# Substitutions in a nanobody against the kinase RsbW

A methionine on a helix of the serine/threonine-protein kinase RsbW, from Actinomycetes, is the landmark of this binding site. Side chains from the CDR1 and CDR2 loops of a 116-residue nanobody gather around it, and a glutamate sits one helical turn away. All structures and binding effects here come from computation, not measurement.

Target sequence: MAGERYRLTGFAMPEGLDELHDLLERAAAEDDTVDPTDLMLFETAVIEIASNVVKHGEPAGGVRWRFDLGITDTDLEATLHDDGQEFEGEVDRAMPDLDAEGGRGLALASSMLDELAYAREDDGNVWRMVKHRAERPEEG

Starting nanobody: QLQLVESGGGLVQAGGSMRLSCAASGSVEFYVIGWHRQAPGKQRELVAAINQYRTYYDDSVKGRFTISRDNTKNTVYLQMNSLKVEDTAVYYCARNYLGRSSEYYWGQGTQVTVSS

Predicted structure:
């Protein structure tokens, strides 16, 4: 029921990725009820999406972003808002047959999440990421 | 199909060291790789995990075990030091499955027996 919320704001730059890593590490340290493997999958997906914004955001170094992380009883949730240019690719890539070359980041992120969605809104891009949590370890 | 092959297990005296290897038929670089173990009469448990950014260790092995990987050889290692009789188990390597599933590919396992 009660969830934990974390927020990071800044620019879509390599230094912003370091801050995102730090936030994810802090969240992991503060909530030891999350399955470490679920969190590692989620972290990989989040960083791949954020890295794509850093790498391809226009104008380079001028894209602002906000990252919201939620940990609920059932889910790891994240939303990344950025004010860069509209993304024009395909998001829902369920097939691993896509080569490790072009598009690998999104395909990899999609394979590690239960939900990955993109929307263009009035104030920019919104990326939604959800990983369903494994059964609670406290019964063990 | 991805294949994972564990090796390096065997018999070792308490206090000794051993290194396990998990050779993958595909990439390990961008995935979550875990070592699990199952002792007789117990459930399989996660021992250590690694992704691109960090490692995880169960409290029972912290400071004694080290997980690492070699992306050019598609291989993940578990260095086990200061082994205890309680570390006796079959050790399994696992990698996350592609797609929208939380399933993992599993190896066949390698036996580690620690004698006093």
């Amino acid at each position: 029921m009660a969830g934990e919320r974390y927020r990071l704001t800044g620019f879509a730059m390599p230094e912003g990725l370091d801050e995102l890593h730090d936030l994810l590490e802090r969240a992991a340290a503060e909530d030891d009820t999350v399955d470490p493997t679920d969190l590692m999958l989620f972290e990989t997906a989040v960083i791949e999406i954020a890295s794509n914004v850093v790498k391809h955001g226009e104008p380079a170094g001028g894209v602002r972003w906000r990252f919201d992380l939620g940990i609920t009883d059932t889910d790891l949730e994240a939303t990344l808002h950025d004010d860069g240019q509209e993304f024009e690719g395909e998001v829902d890539r369920a097939m691993p047959d896509l080569d490790a070359e072009g598009g690998r980041g999104l395909a990899l992120a999609s394979s590690m999440l239960d939900e990955l969605a993109y929307a263009r809104e009035d104030d920019g891009n919104v990326w939604r990421m959800v990983k369903h949590r494994a059964e609670r370890p406290e019964e063990g | 199909q991805l294949q994972l092959v564990e090796s390096g297990g065997g018999l070792v005296q308490a206090g000794g060291s051993m290194r396990l290897s998990c050779a993958a038929s595909g990439s390990v670089e961008f995935y979550v790789i875990g070592w699990h173990r199952q002792a007789p009469g117990k459930q399989r448990e996660l021992v250590a995990a690694i992704n691109q950014y960090r490692t995880y260790y169960d409290d029972s092995v912290k400071g004694r075990f080290t997980i690492s990987r070699d992306n050019t050889k598609n291989t993940v290692y578990l260095q086990m030091n200061s082994l205890k009789v309680e570390d006796t188990a079959v050790y399994y390597c696992a990698r996350n499955y592609l797609g929208r599933s939380s399933e993992y590919y599993w190896g066949q396992g390698t036996q580690v027996t620690v004698s006093s």

Numbering is sequential along each chain and follows no antibody scheme. The methionine is target M40 and the glutamate is target E43. In the starting model, binder V32, A49, N51 and R54 surround M40, while binder N51, Y53 and R54 meet E43. CDR3 reaches toward target L41, D92, P96 and K131. Each variant is made from, and compared with, the working design, meaning the best one so far.

## S101P

S101P, in CDR3 of the binder, is predicted to favor binding to the target. The serine has no lasting partner, whereas the proline rests against target M112, L113, D114 and K131. Nearby, binder G99 gains a backbone-to-backbone hydrogen bond with target S111. Proline offers a nonpolar ring and restricts the backbone, so it may both fill this patch and hold the loop in a useful shape. S101P enters the working design.

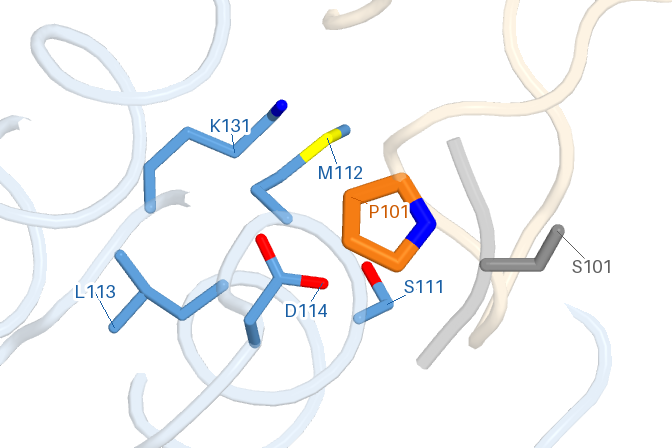
S101P beside target S111, M112, L113, D114 and K131, with the old side chain in gray, the new one in orange and target residues in blue. These views use one predicted model apiece and draw its polar contacts as dashes; the text follows the consensus of the predictions, so the two can differ.

## Q52E

If Q52E is made, the binder is expected to bind the target far worse. This CDR2 glutamine makes no consistent contact, yet with glutamate the model cannot place the nanobody reliably. Lost contacts do not explain the result. One possibility is that a new negative charge is unwelcome near acidic target residues such as E48. Q52 stays.

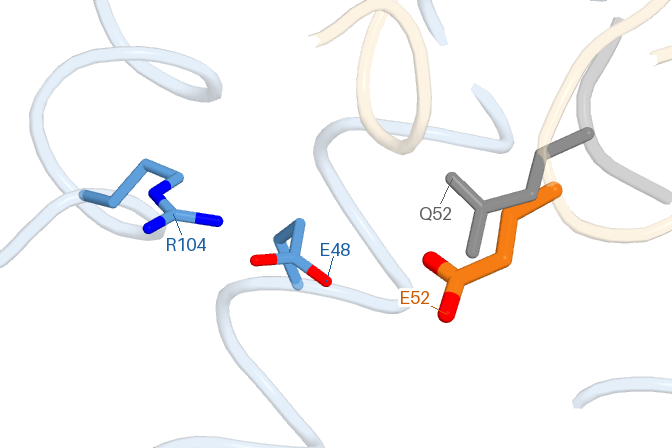
Q52E with target E48 and R104.

## R54Y

The R54Y variant is one to drop, with much weaker predicted binding. In CDR2, the arginine lies against target M40 and forms a salt bridge with E43. Tyrosine keeps some bulk but has no positive charge, and no dependable complex emerges. Loss of the charge pair is the likely cause.

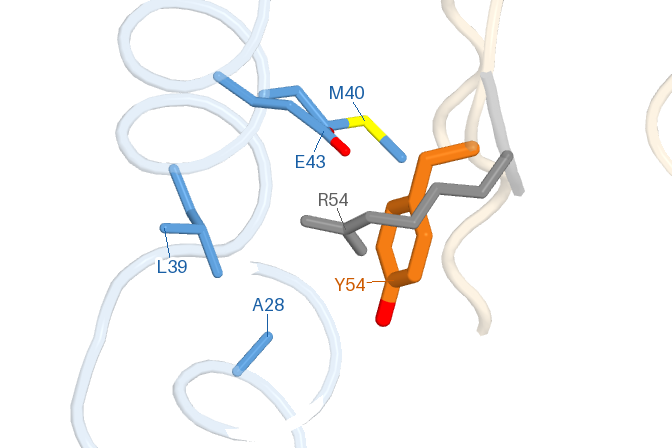
R54Y laid onto the earlier design's pose, with target A28, L39, M40 and E43.

## F30Y/Y104F

With F30Y/Y104F in place, predicted binding falls sharply. In the working design, F30 of CDR1 leans on target R104, and Y104 of CDR3 hydrogen-bonds to target T37. The pair adds a hydroxyl to one ring and removes it from the other, leaving the binding mode uncertain. Either change could be responsible, and neither is kept.

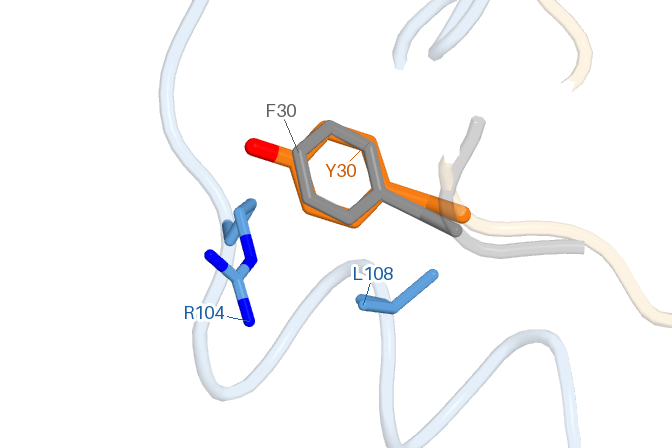
F30Y overlaid on the earlier design's pose, with target R104 and L108.

## N51M

The N51M variant is classed as strongly affinity-reducing in the computation. N51 in CDR2 touches target M40 and hydrogen-bonds both to its backbone and to target E43. Methionine is longer and cannot replace the amide's hydrogen bonds, which probably explains why the variant finds no convincing placement. The asparagine is retained.

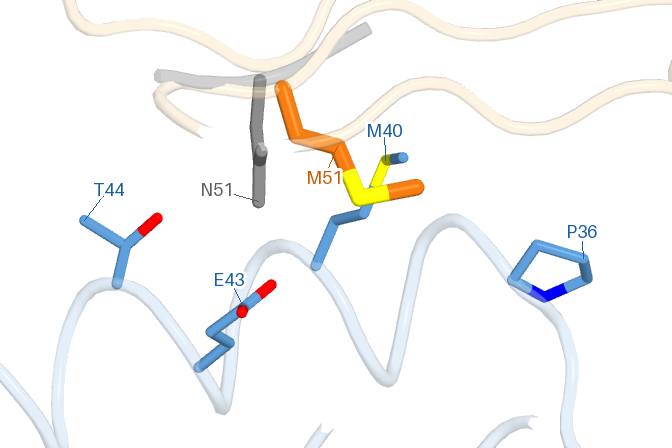
N51M superimposed on the earlier design's pose, with target P36, M40, E43 and T44.

## I50M

For I50M, the computed result is a gain in binding over the working design. Isoleucine and methionine alike only graze target M40 from this CDR2 position, so direct contacts do not account for the gain. An unbranched, flexible side chain may let the nanobody settle better around neighboring A49 and N51. I50M is carried forward with S101P.

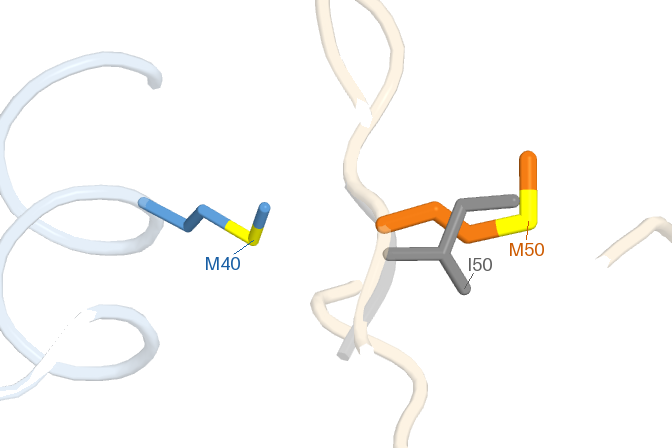
I50M with target M40.

## M50Y

M50Y is predicted to strongly disfavor binding to the target. Tyrosine also just brushes target M40, but contacts disappear elsewhere. Binder V32 and framework residue L46 leave target T37, and binder G99 loses its backbone hydrogen bond with target S111.

Taken together, the residues tried here suggest an indirect role in shaping the binding face, with room for an aliphatic chain but little for a rigid ring. M50 stays.

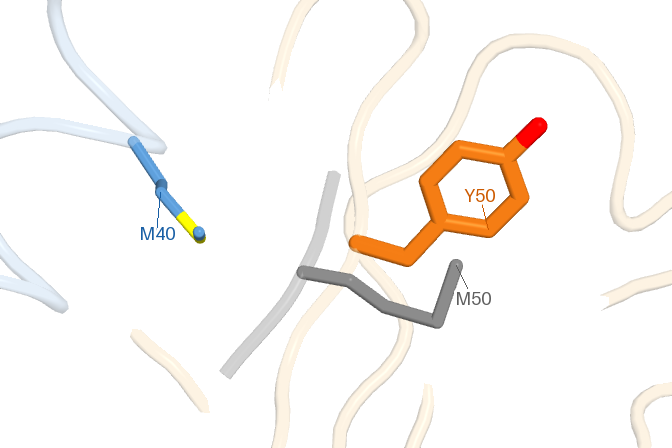
M50Y with target M40.

## V32F

If V32F is made, the modelled binder holds the target far less well. This CDR1 valine nestles among target T37, M40 and L41, and with phenylalanine no well-defined complex forms. The ring is probably too large for a space so close to the helix. The variant is set aside.

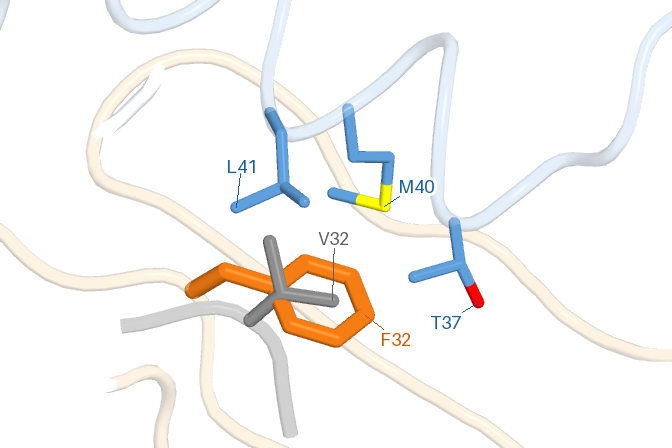
V32F with target T37, M40 and L41.

## L98N

The L98N variant brings no real gain or loss in predicted binding. The CDR3 leucine rests on target S111. Asparagine instead hydrogen-bonds to S111 and touches the target's own L98. The new polar contact may roughly offset the loss of leucine's nonpolar surface. The working design keeps its leucine.

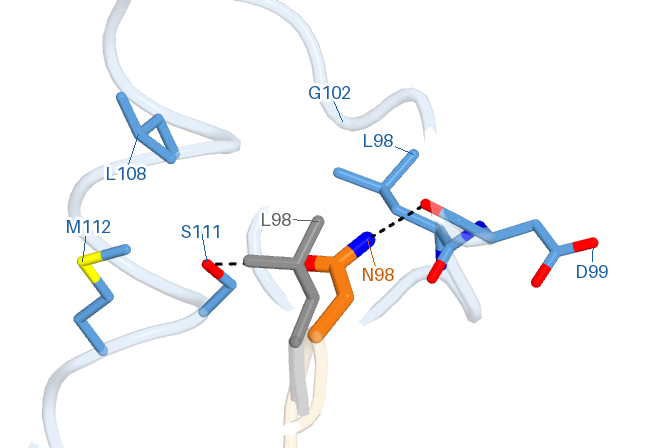
Binder L98N with target L98, D99, G102, L108, S111 and M112.

## V32T

With V32T in place, computed binding drops steeply. Threonine is nearly the size and shape of valine, but it brings a hydroxyl to the spot where valine meets target T37, M40 and L41. The nanobody's position becomes uncertain, plausibly because burying that hydroxyl is costly. Together with V32F, this suggests that the position needs both compact size and nonpolar character. V32 remains.

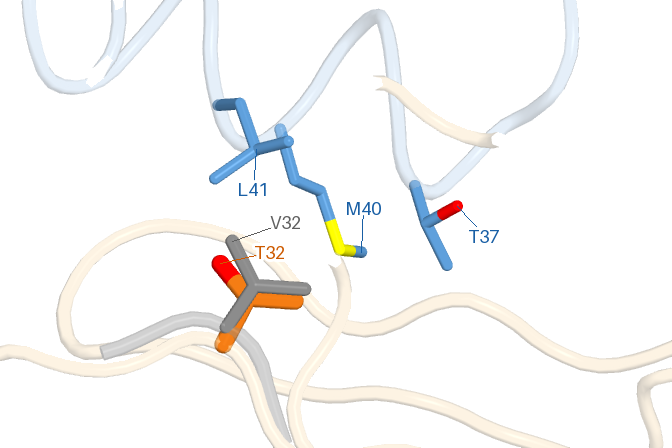
V32T laid onto the earlier design's pose, with target T37, M40 and L41.

## R54V

R54V is predicted to be strongly affinity-reducing. The working design's arginine runs along target M40 and E43 and pairs its charge with the glutamate. Valine has neither the reach nor the charge, and it gives no trustworthy arrangement of the complex. Since a large neutral residue and a small one both fare badly, the salt bridge looks important. R54 is kept.

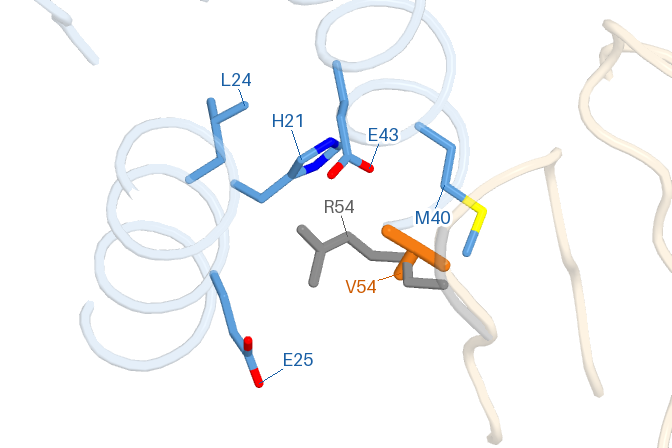
R54V overlaid on the earlier design's pose, with target H21, L24, E25, M40 and E43.

## Y53I

For Y53I, the result is a large loss in predicted binding relative to the working design. The CDR2 tyrosine contacts target H21, E43 and I47. Isoleucine keeps these partners and adds L24, but the nanobody shifts on the target. Binder Y31 now meets target L108, while binder F30, V32 and L46 lose target R104, T37 and P36, respectively.

The shorter side chain may reach its patch only by pulling the rest of the interface out of place. A new local contact is therefore no guarantee of improvement, and Y53 stays.

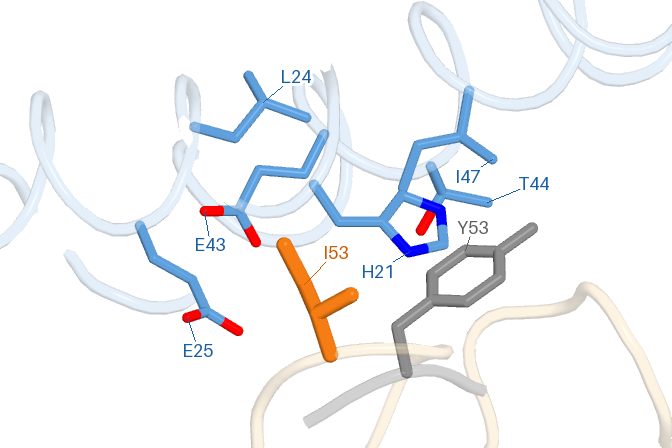
Y53I with target H21, L24, E25, E43, T44 and I47.

## Y31K

Y31K, in CDR1, heavily disfavors binding in the model. The tyrosine has only a glancing contact with target M112, yet the lysine variant cannot be positioned with confidence. So slight a contact does not explain the loss, though the ring may support the binder's own loops. The substitution is discarded.

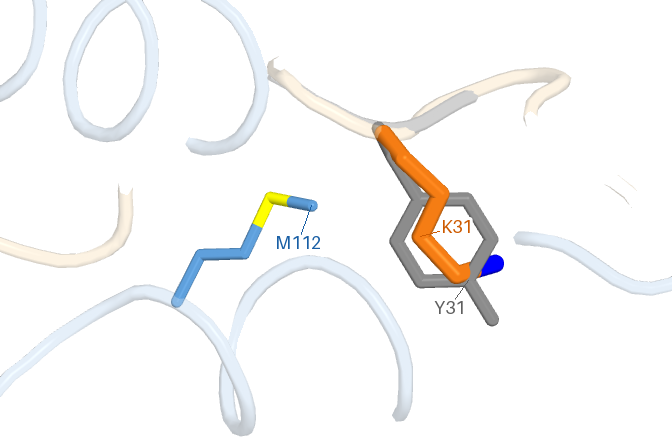
Y31K superimposed on the earlier design's pose, with target M112.

## A49L

If A49L is made, the binder is expected to bind the target worse. The CDR2 alanine sits against target M40, and leucine extends to P36 and T37 as well. Binder Y31 gains packing against target L108, as does binder Y104 against target T37. However, binder V32 and L46 lose T37, and binder Y53 loses target E43. The larger side chain seems to make its contacts by displacing its neighbors, and A49 is retained.

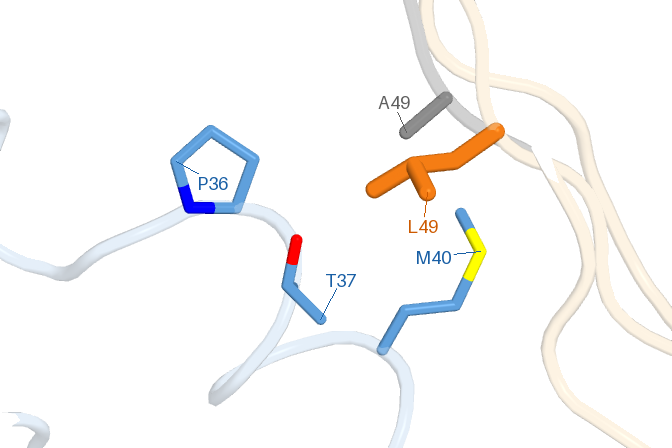
A49L with target P36, T37 and M40.

## L98P/Y104W

The L98P/Y104W variant is a keeper, predicted to bind the target better. Both substitutions lie in CDR3. Proline only skims target S111, where leucine made fuller contact. Tryptophan lies against target T37 in place of the tyrosine's hydrogen bond, and binder S102 loses its hydrogen bond to target K131.

A stiffer loop, a broader aromatic surface or both could outweigh these losses. Neither substitution is tested alone, so the gain belongs to the pair, and both are carried forward.

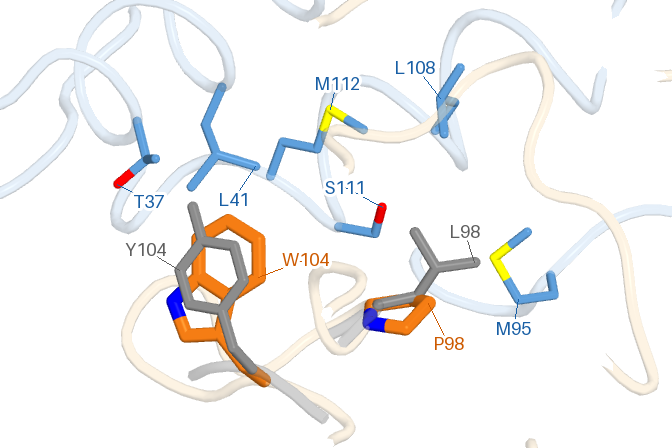
L98P/Y104W with target T37, L41, M95, L108, S111 and M112.

## I50M/L98P/S101P/Y104W

The best design overall combines I50M, L98P, S101P and Y104W. Its predicted binding is far better than that of the starting nanobody, and its interface is modelled with confidence.

Final sequence: QLQLVESGGGLVQAGGSMRLSCAASGSVEFYVIGWHRQAPGKQRELVAAMNQYRTYYDDSVKGRFTISRDNTKNTVYLQMNSLKVEDTAVYYCARNYPGRPSEWYWGQGTQVTVSS

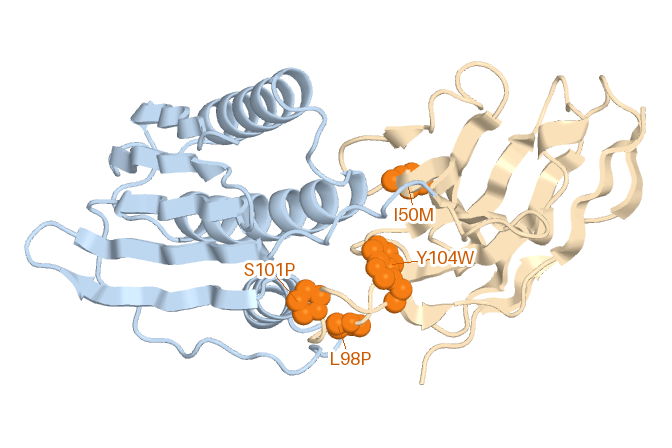
The whole final complex, with the target in pale blue, the binder in pale orange and the side chains that differ from the start as orange spheres.

## What RsbW wants from a binder

The predictions favor a close fit to the target helix that runs from P36 through I47. Small nonpolar side chains, binder V32 and A49, suit the surface around target M40. Binder L46, Y56 and N96 border them, covering target P36, T37 and L41. Target E43 is best served by a hydrogen-bonding amide at binder 51, which also reaches target T44 and the M40 backbone in the final model, and by a long, positive side chain at binder 54. Aromatic rings flank this center, with binder Y53 against target H21 and I47, and binder F30 against target R104 and L108.

The predicted gains come from methionine at binder 50 and from CDR3. There, the models favor proline at 101 against target M112 to D114 and K131, along with the pairing of P98 and W104.

The predictions argue against extra bulk at binder 32 or 49, a hydroxyl at 32, tyrosine at 50, methionine at 51, a negative charge at 52 and a neutral residue at 54. They also disfavor Y31K, Y53I and the F30Y/Y104F pair. Positions 31, 50 and 52 call for care even though they make little or no contact, since substitutions there can sharply lower predicted binding.